Mutating a minibinder against an Ohtaekwangia addiction module component

A phenylalanine sits between two acidic residues at the end of a long loop in the target, an addiction module component of the TIGR02574 family from Ohtaekwangia. An 85-residue helical minibinder lies against this loop and the helices around it. All structures and binding effects here are computed, and none is measured.

Target sequence: MKRLNTQEWSLIKRYLKAETSQQDLAKLDILWAENPSLKSEVDQLSDKLPLPSLDEFDATRAFEKLHNRFKREDLI

Starting binder: SFEKADKALEEFEKLLKSGASEDEIDKAIDKVVDEFTKVVEQELKAMPNVAYAEDRIVKKIKDELLSLLKRVKKRGIENLKEALN

A model of the two together, with the target as the first chain:
Amino acid sequence: MKRLNTQEWSLIKRYLKAETSQQDLAKLDILWAENPSLKSEVDQLSDKLPLPSLDEFDATRAFEKLHNRFKREDLI
Amino acid sequence: SFEKADKALEEFEKLLKSGASEDEIDKAIDKVVDEFTKVVEQELKAMPNVAYAEDRIVKKIKDELLSLLKRVKKRGIENLKEALN
């Protein structure tokens, strides 16, 4: 595995913090392609990080609506 | 889009209210979870800033949905028994 320079490490740090821009993500795609195992290693480090906020997910809102629907129908 | 997940959910509720076998209801639960998981995965592709936690997000939502549907199954069976007596 090649050594990563300071700019590449900064990019990974922003990725782990969920602070990447669209341009950053394009650069990350290149970095992953150049270092096939690196994404897996970085994602393993992310297991120690808190989950990002999920409030903006359509799936989260759909789940909440579903839960409320079942409650109204006396199914929970 | 949630269309396939909604259709799977309608089938689950239909089977539950009709008193289908537990095996049929469990298969319908699995189908709902599968279709909902596909929607979550598609949504995550549109939100690359959360890519570092993709597997954890999918697992969390999948586990919560499965837990919910199992509770709904149990309550729905109880409700049907009460309605028959």

Each design is made from the running best and compared with it, beginning with the starting binder. Mutations always refer to the binder.

The Glu43Ala substitution is predicted to reduce affinity for the target. From binder helix 2, Glu43 lies against target Phe57 and Asp58 and hydrogen bonds to the backbone of Asp58 and Ala59. The alanine variant cannot be placed reliably. Those bonds probably outweigh the cost of holding a negative charge near Asp58.

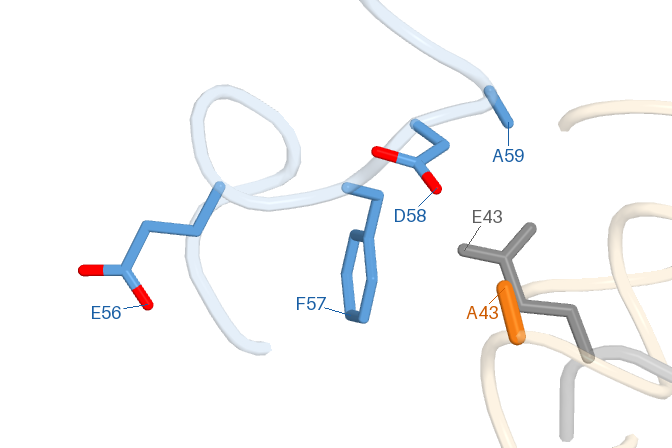
Glu43Ala beside target Glu56 to Ala59, with the old side chain gray, the new one orange and target residues blue. These views use one predicted model apiece and draw its polar contacts as dashes; the text goes by what most predictions agree on, which may be fewer bonds.

Given Val50Tyr, the model expects greatly improved binding. In the binder loop between helices 2 and 3, valine reaches only target Pro52. Tyrosine also meets Ala18, Leu54, Glu56 and Phe57, and hydrogen bonds to Glu56 and the Ser53 backbone. A broad ring with a polar tip seems to suit this mixed surface. The design becomes the running best.

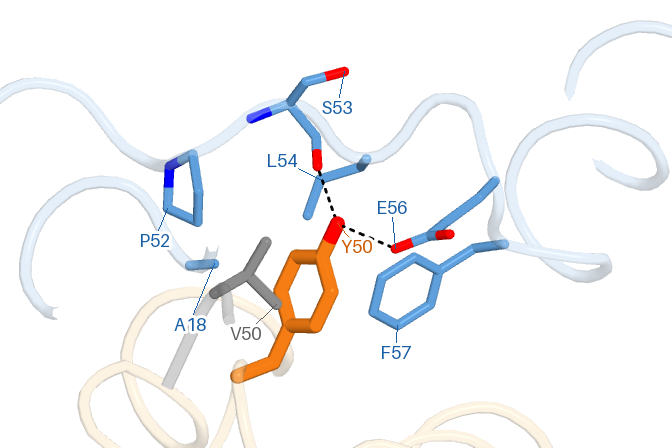
Val50Tyr with target Ala18, Pro52, Ser53, Leu54, Glu56 and Phe57.

Predicted affinity for the Glu64Ala variant goes down sharply. On binder helix 3, both side chains touch target Phe63. Elsewhere, binder Arg71 gains target Ile76 while binder Tyr52 loses target Pro52. These small shifts do not explain so large a drop.

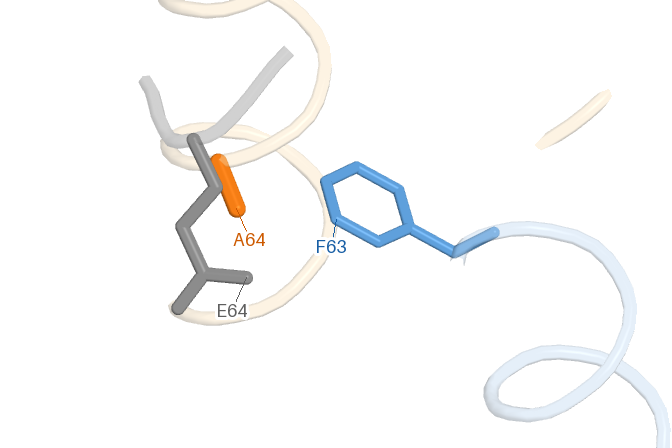
Glu64Ala beside target Phe63.

The Met47Val substitution greatly reduces computed affinity. Methionine extends from the binder loop onto target Glu56 and Phe57, whereas valine makes no lasting contact. The branched side chain is probably too short, and a new contact between binder Leu9 and target Phe70 does not compensate.

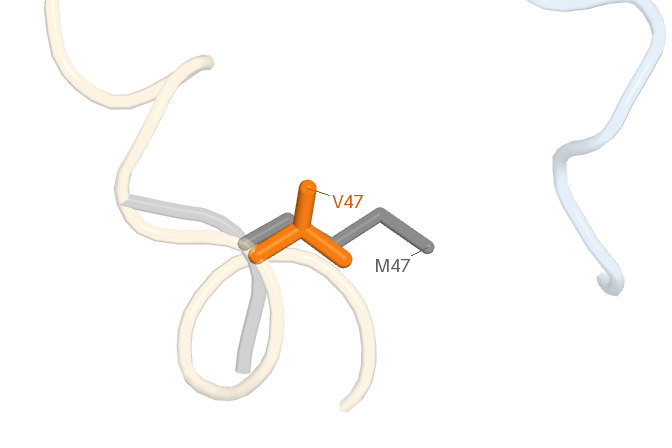
Met47Val, with the old binder overlaid on the new pose and no target residue near enough to draw.

Given Glu43Asp/Leu44Glu, the model expects much diminished binding. Both original residues rest on target Phe57, and the variant has no dependable pose. Aspartate may fall short of the target backbone, while glutamate puts charge against an aromatic ring flanked by acids. Their effects cannot be separated here.

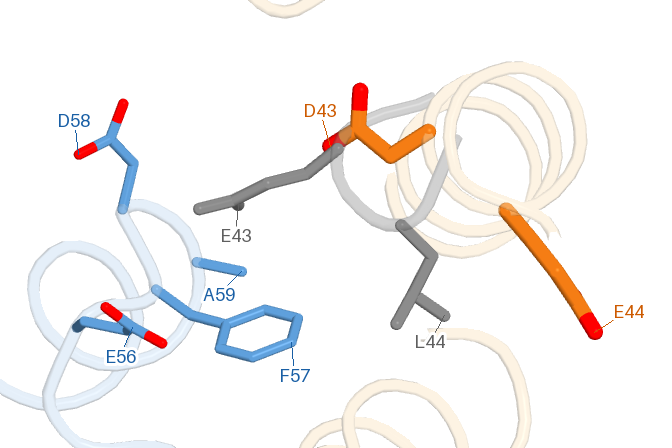
Glu43Asp/Leu44Glu overlaid on the earlier pose, with target Glu56 to Ala59.

Predicted affinity for the Glu64Trp variant falls steeply. Tryptophan still touches target Phe63, but binder Asn49 and Tyr50 lose target Ala18, and Tyr50 also loses target Leu54, despite some new packing elsewhere. With both a small and a large neutral replacement faring badly, the negative charge may matter, although no salt bridge accounts for it.

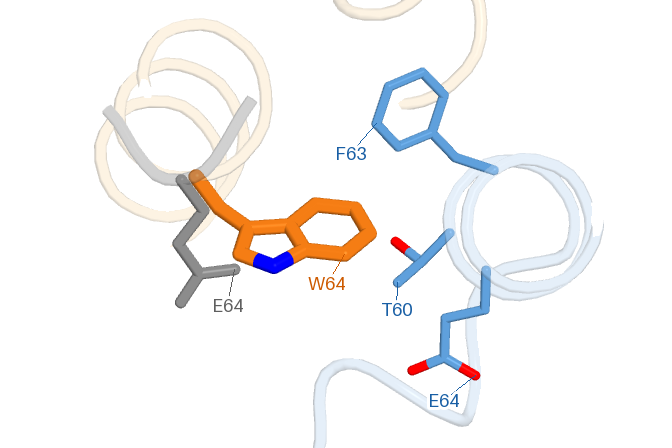
Glu64Trp with target Thr60, Phe63 and the target's own Glu64.

The Glu43Ala substitution, now made alongside Tyr50, greatly reduces predicted affinity. Alanine again removes the group that bonds to the backbone of target Asp58 and Ala59, and the pose is again uncertain. The tyrosine apparently cannot stand in for that anchor.

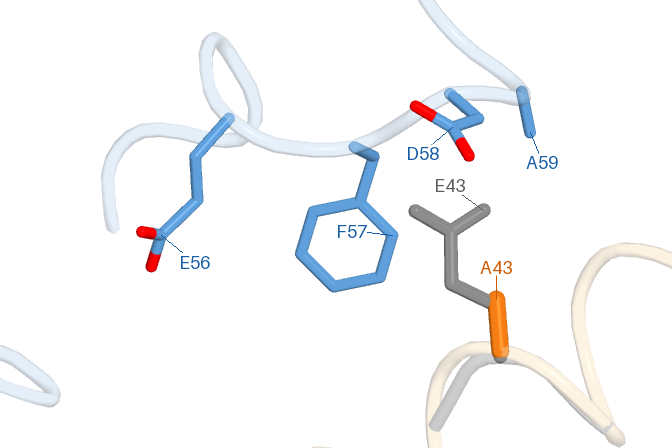
Glu43Ala overlaid on the earlier pose, with target Glu56 to Ala59.

Given Val40Asn, the model expects far weaker binding. Valine on binder helix 2 only grazes target Ala59. Asparagine sits more firmly against it, but binder Phe36, a turn away, loses target Ala59, Ala62 and Phe63. A polar amide may disrupt this hydrophobic patch.

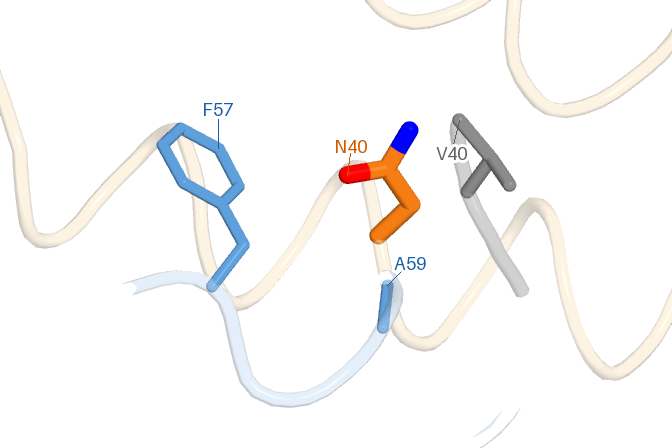
Val40Asn with target Phe57 and Ala59.

Predicted affinity for the Glu13Ile variant stays about the same. On binder helix 1, glutamate forms a salt bridge with target Arg69 and touches Phe70, but lies near the like-charged Glu73. Isoleucine rests against Arg69 and Phe70, while binder Glu10 and Lys17 pair with target Arg69 and Glu73, respectively. The trade appears even, and the running best keeps Glu13.

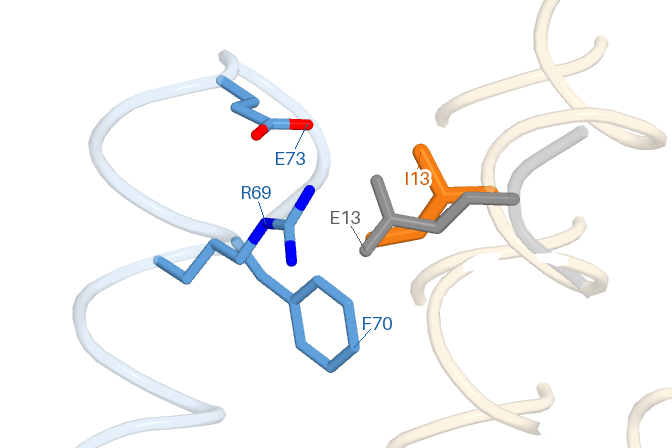
Glu13Ile with target Arg69, Phe70 and Glu73.

The Phe12Tyr substitution strongly reduces modelled affinity. Phenylalanine on binder helix 1 just brushes target Phe70, and tyrosine holds no stable contact. Binder Asn49 and Tyr50 also lose target Ala18. The added hydroxyl might disturb the binder's own packing, but the contacts leave the cause open.

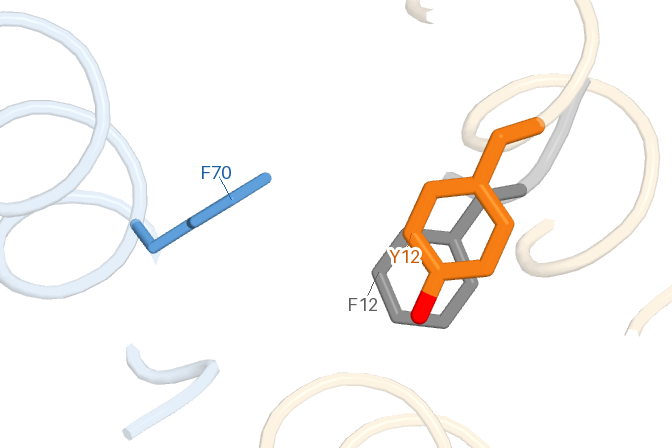
Phe12Tyr beside target Phe70.

Given Asn49Lys, the model expects improved binding. Asparagine in the binder loop bonds to the backbone of target Ala18. Lysine lies against Ala18, makes a backbone-to-backbone hydrogen bond with Thr20 and forms a salt bridge with Glu56. Binder Lys45 gains a backbone bond to target Gln22, and binder Pro48 meets target Thr20 and Ser21. These gains seem to outweigh binder Tyr50 letting go of target Ala18, Ser53 and Leu54. Lys49 joins Tyr50 in the running best.

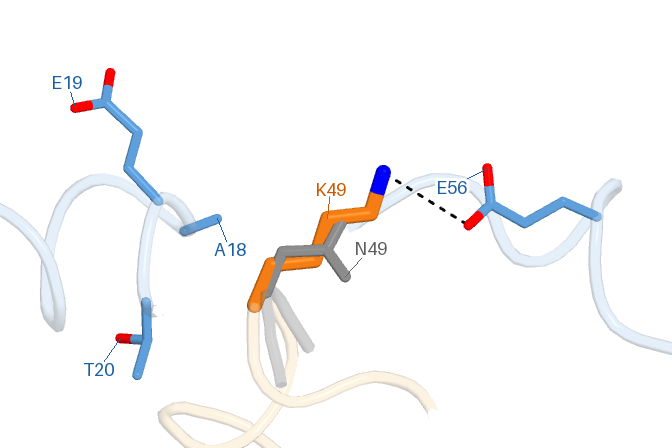
Asn49Lys, with the old binder overlaid on the new pose, beside target Ala18, Glu19, Thr20 and Glu56.

Predicted affinity for the Asp6Phe variant goes down. Neither residue at this helix 1 position touches the target consistently, so the effect is presumably indirect. Among other shifts, binder Phe36 trades target Ala59 and Phe63 for Leu66, which binder Leu68 loses.

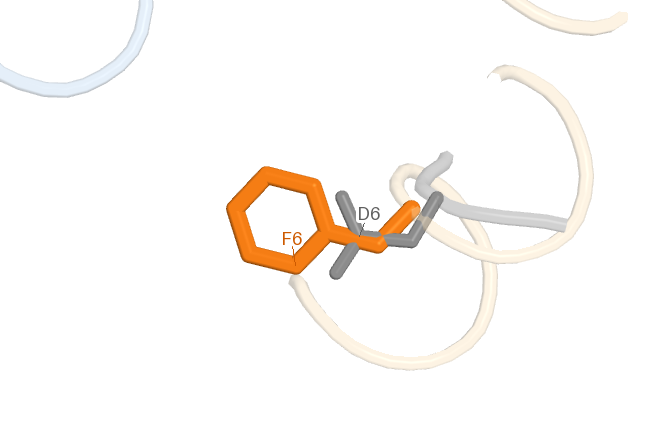
Asp6Phe, with no target residue near enough to draw.

The Glu13Lys substitution is predicted to reduce affinity severely. Lysine gains a salt bridge with target Glu73, but faces Arg69 with a like charge and leaves Phe70. Since isoleucine is tolerated here, repulsion or lost packing is a likelier cause than removal of the acid alone.

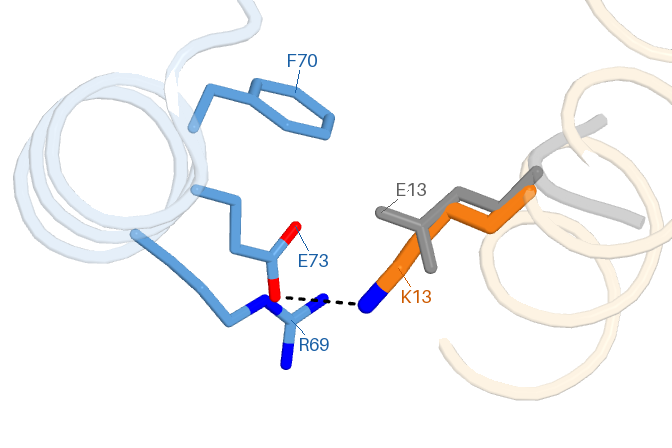
Glu13Lys with target Arg69, Phe70 and Glu73.

Given Tyr50Arg, the model expects greatly diminished binding. Tyrosine covers target Pro52, Glu56 and Phe57 and hydrogen bonds to Glu56, while the arginine variant has no trustworthy placement. Arginine could in principle pair with Glu56, so the result suggests that this spot needs hydrophobic packing more than charge.

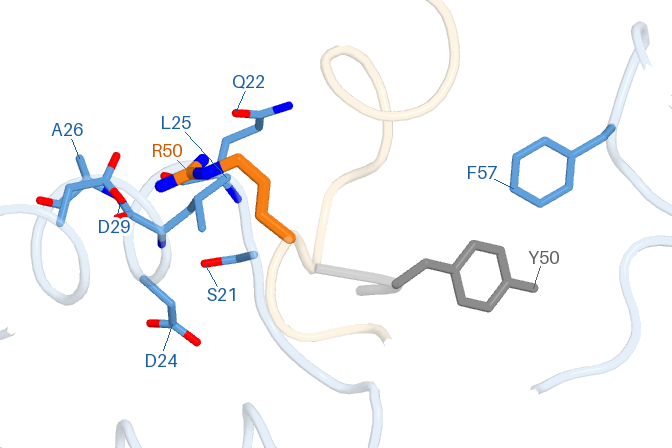
Tyr50Arg overlaid on the earlier pose, with target Ser21, Gln22, Asp24, Leu25, Ala26, Asp29 and Phe57.

Predicted affinity for the Lys49Gly variant drops a long way. Glycine scarcely reaches target Ala18 and loses the Thr20 bond and the Glu56 salt bridge. Binder Tyr50 also exchanges its bond to target Glu56 for one to the Ser53 backbone. Added loop flexibility may compound the missing charge.

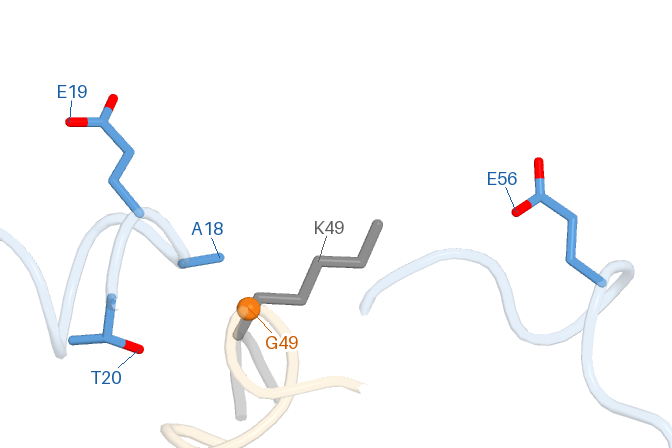
Lys49Gly with target Ala18, Glu19, Thr20 and Glu56.

The Leu44Val substitution is roughly neutral for predicted affinity. Both side chains reach target Phe57 from binder helix 2, and binder Ile57 now touches that ring too, while binder Lys45 loses its bond to target Gln22. A smaller hydrophobic residue seems sufficient. The running best keeps Leu44.

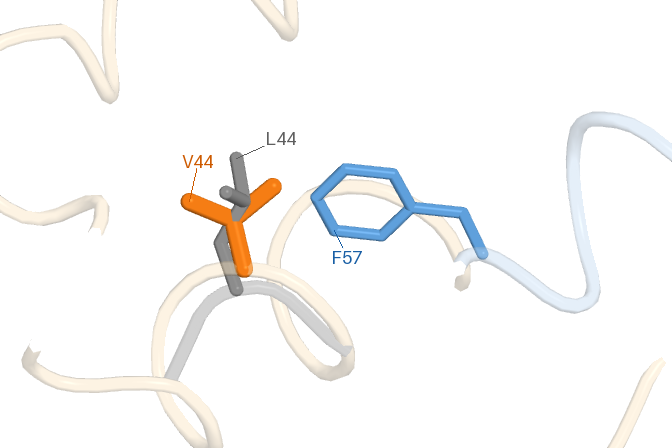
Leu44Val beside target Phe57.

Given Lys49Trp, the model expects much weaker binding. Tryptophan preserves the contact with target Ala18 and the backbone bond with Thr20, but cannot form the Glu56 salt bridge. Together with the asparagine and glycine designs, this points to charge as lysine's likely advantage.

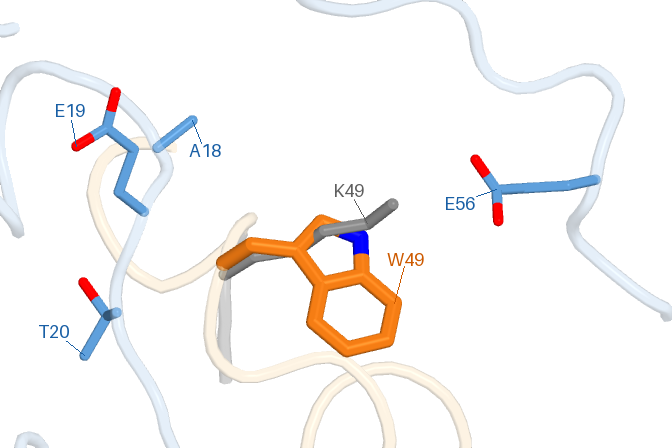
Lys49Trp with target Ala18, Glu19, Thr20 and Glu56.

Predicted affinity for the Glu43Gln/Glu64Asp variant goes up. Gln43 stays against target Phe57 and Asp58, and its backbone partners become Glu56 and Asp58 instead of Asp58 and Ala59. Asp64 retains a negative charge and contact with target Phe63. Relief of repulsion from target Asp58 is a plausible reason, but neither mutation is tested alone. Both enter the running best.

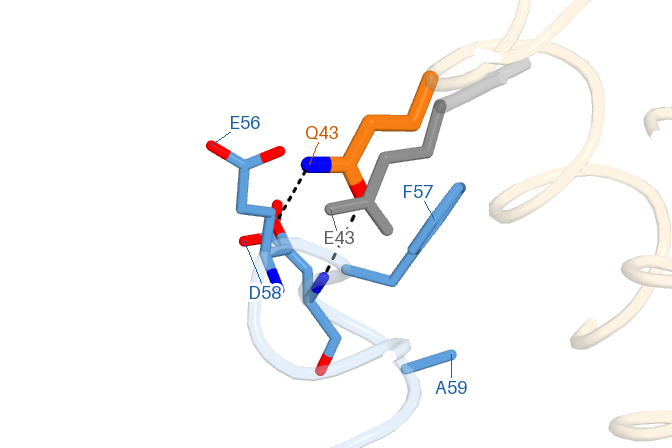
Glu43Gln with target Glu56 to Ala59.

The best design overall is Glu43Gln/Asn49Lys/Val50Tyr/Glu64Asp. Its interface is modelled with confidence, and it is predicted to bind far better than the starting binder.

Final binder: SFEKADKALEEFEKLLKSGASEDEIDKAIDKVVDEFTKVVEQQLKAMPKYAYAEDRIVKKIKDDLLSLLKRVKKRGIENLKEALN

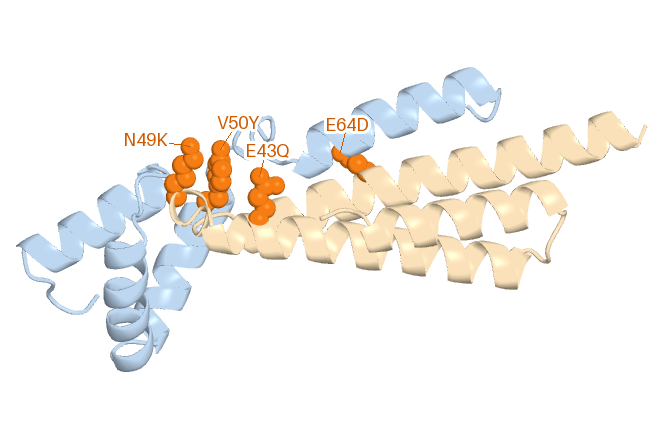
The whole final complex, with the target pale blue, the binder pale orange and side chains that differ from the start as orange spheres.

The predictions favor a binder that surrounds target Glu56 and Phe57. On the binder, that means tyrosine at 50 for packing and a hydrogen bond, lysine at 49 for a salt bridge, a long hydrophobic side chain at 47, and leucine or valine at 44. Position 43 appears to need a polar side chain long enough to reach the target backbone, and position 64 an acid, with glutamine and aspartate the best pair tried. Binder Leu65, Leu68, Leu69 and Val72 cover the target's hydrophobic face around Phe63 and Phe70, though no mutation tests them.

The predictions disfavor shortening binder residues 43 or 47, removing the charge at 49 or 64, and replacing the ring at 50 with arginine. Binder position 13 accepts glutamate or isoleucine, but lysine beside target Arg69 fares badly. They also favor keeping binder Asp6, Phe12 and Val40, where the mutations tried lower computed affinity even though the original residues have little direct contact with the target.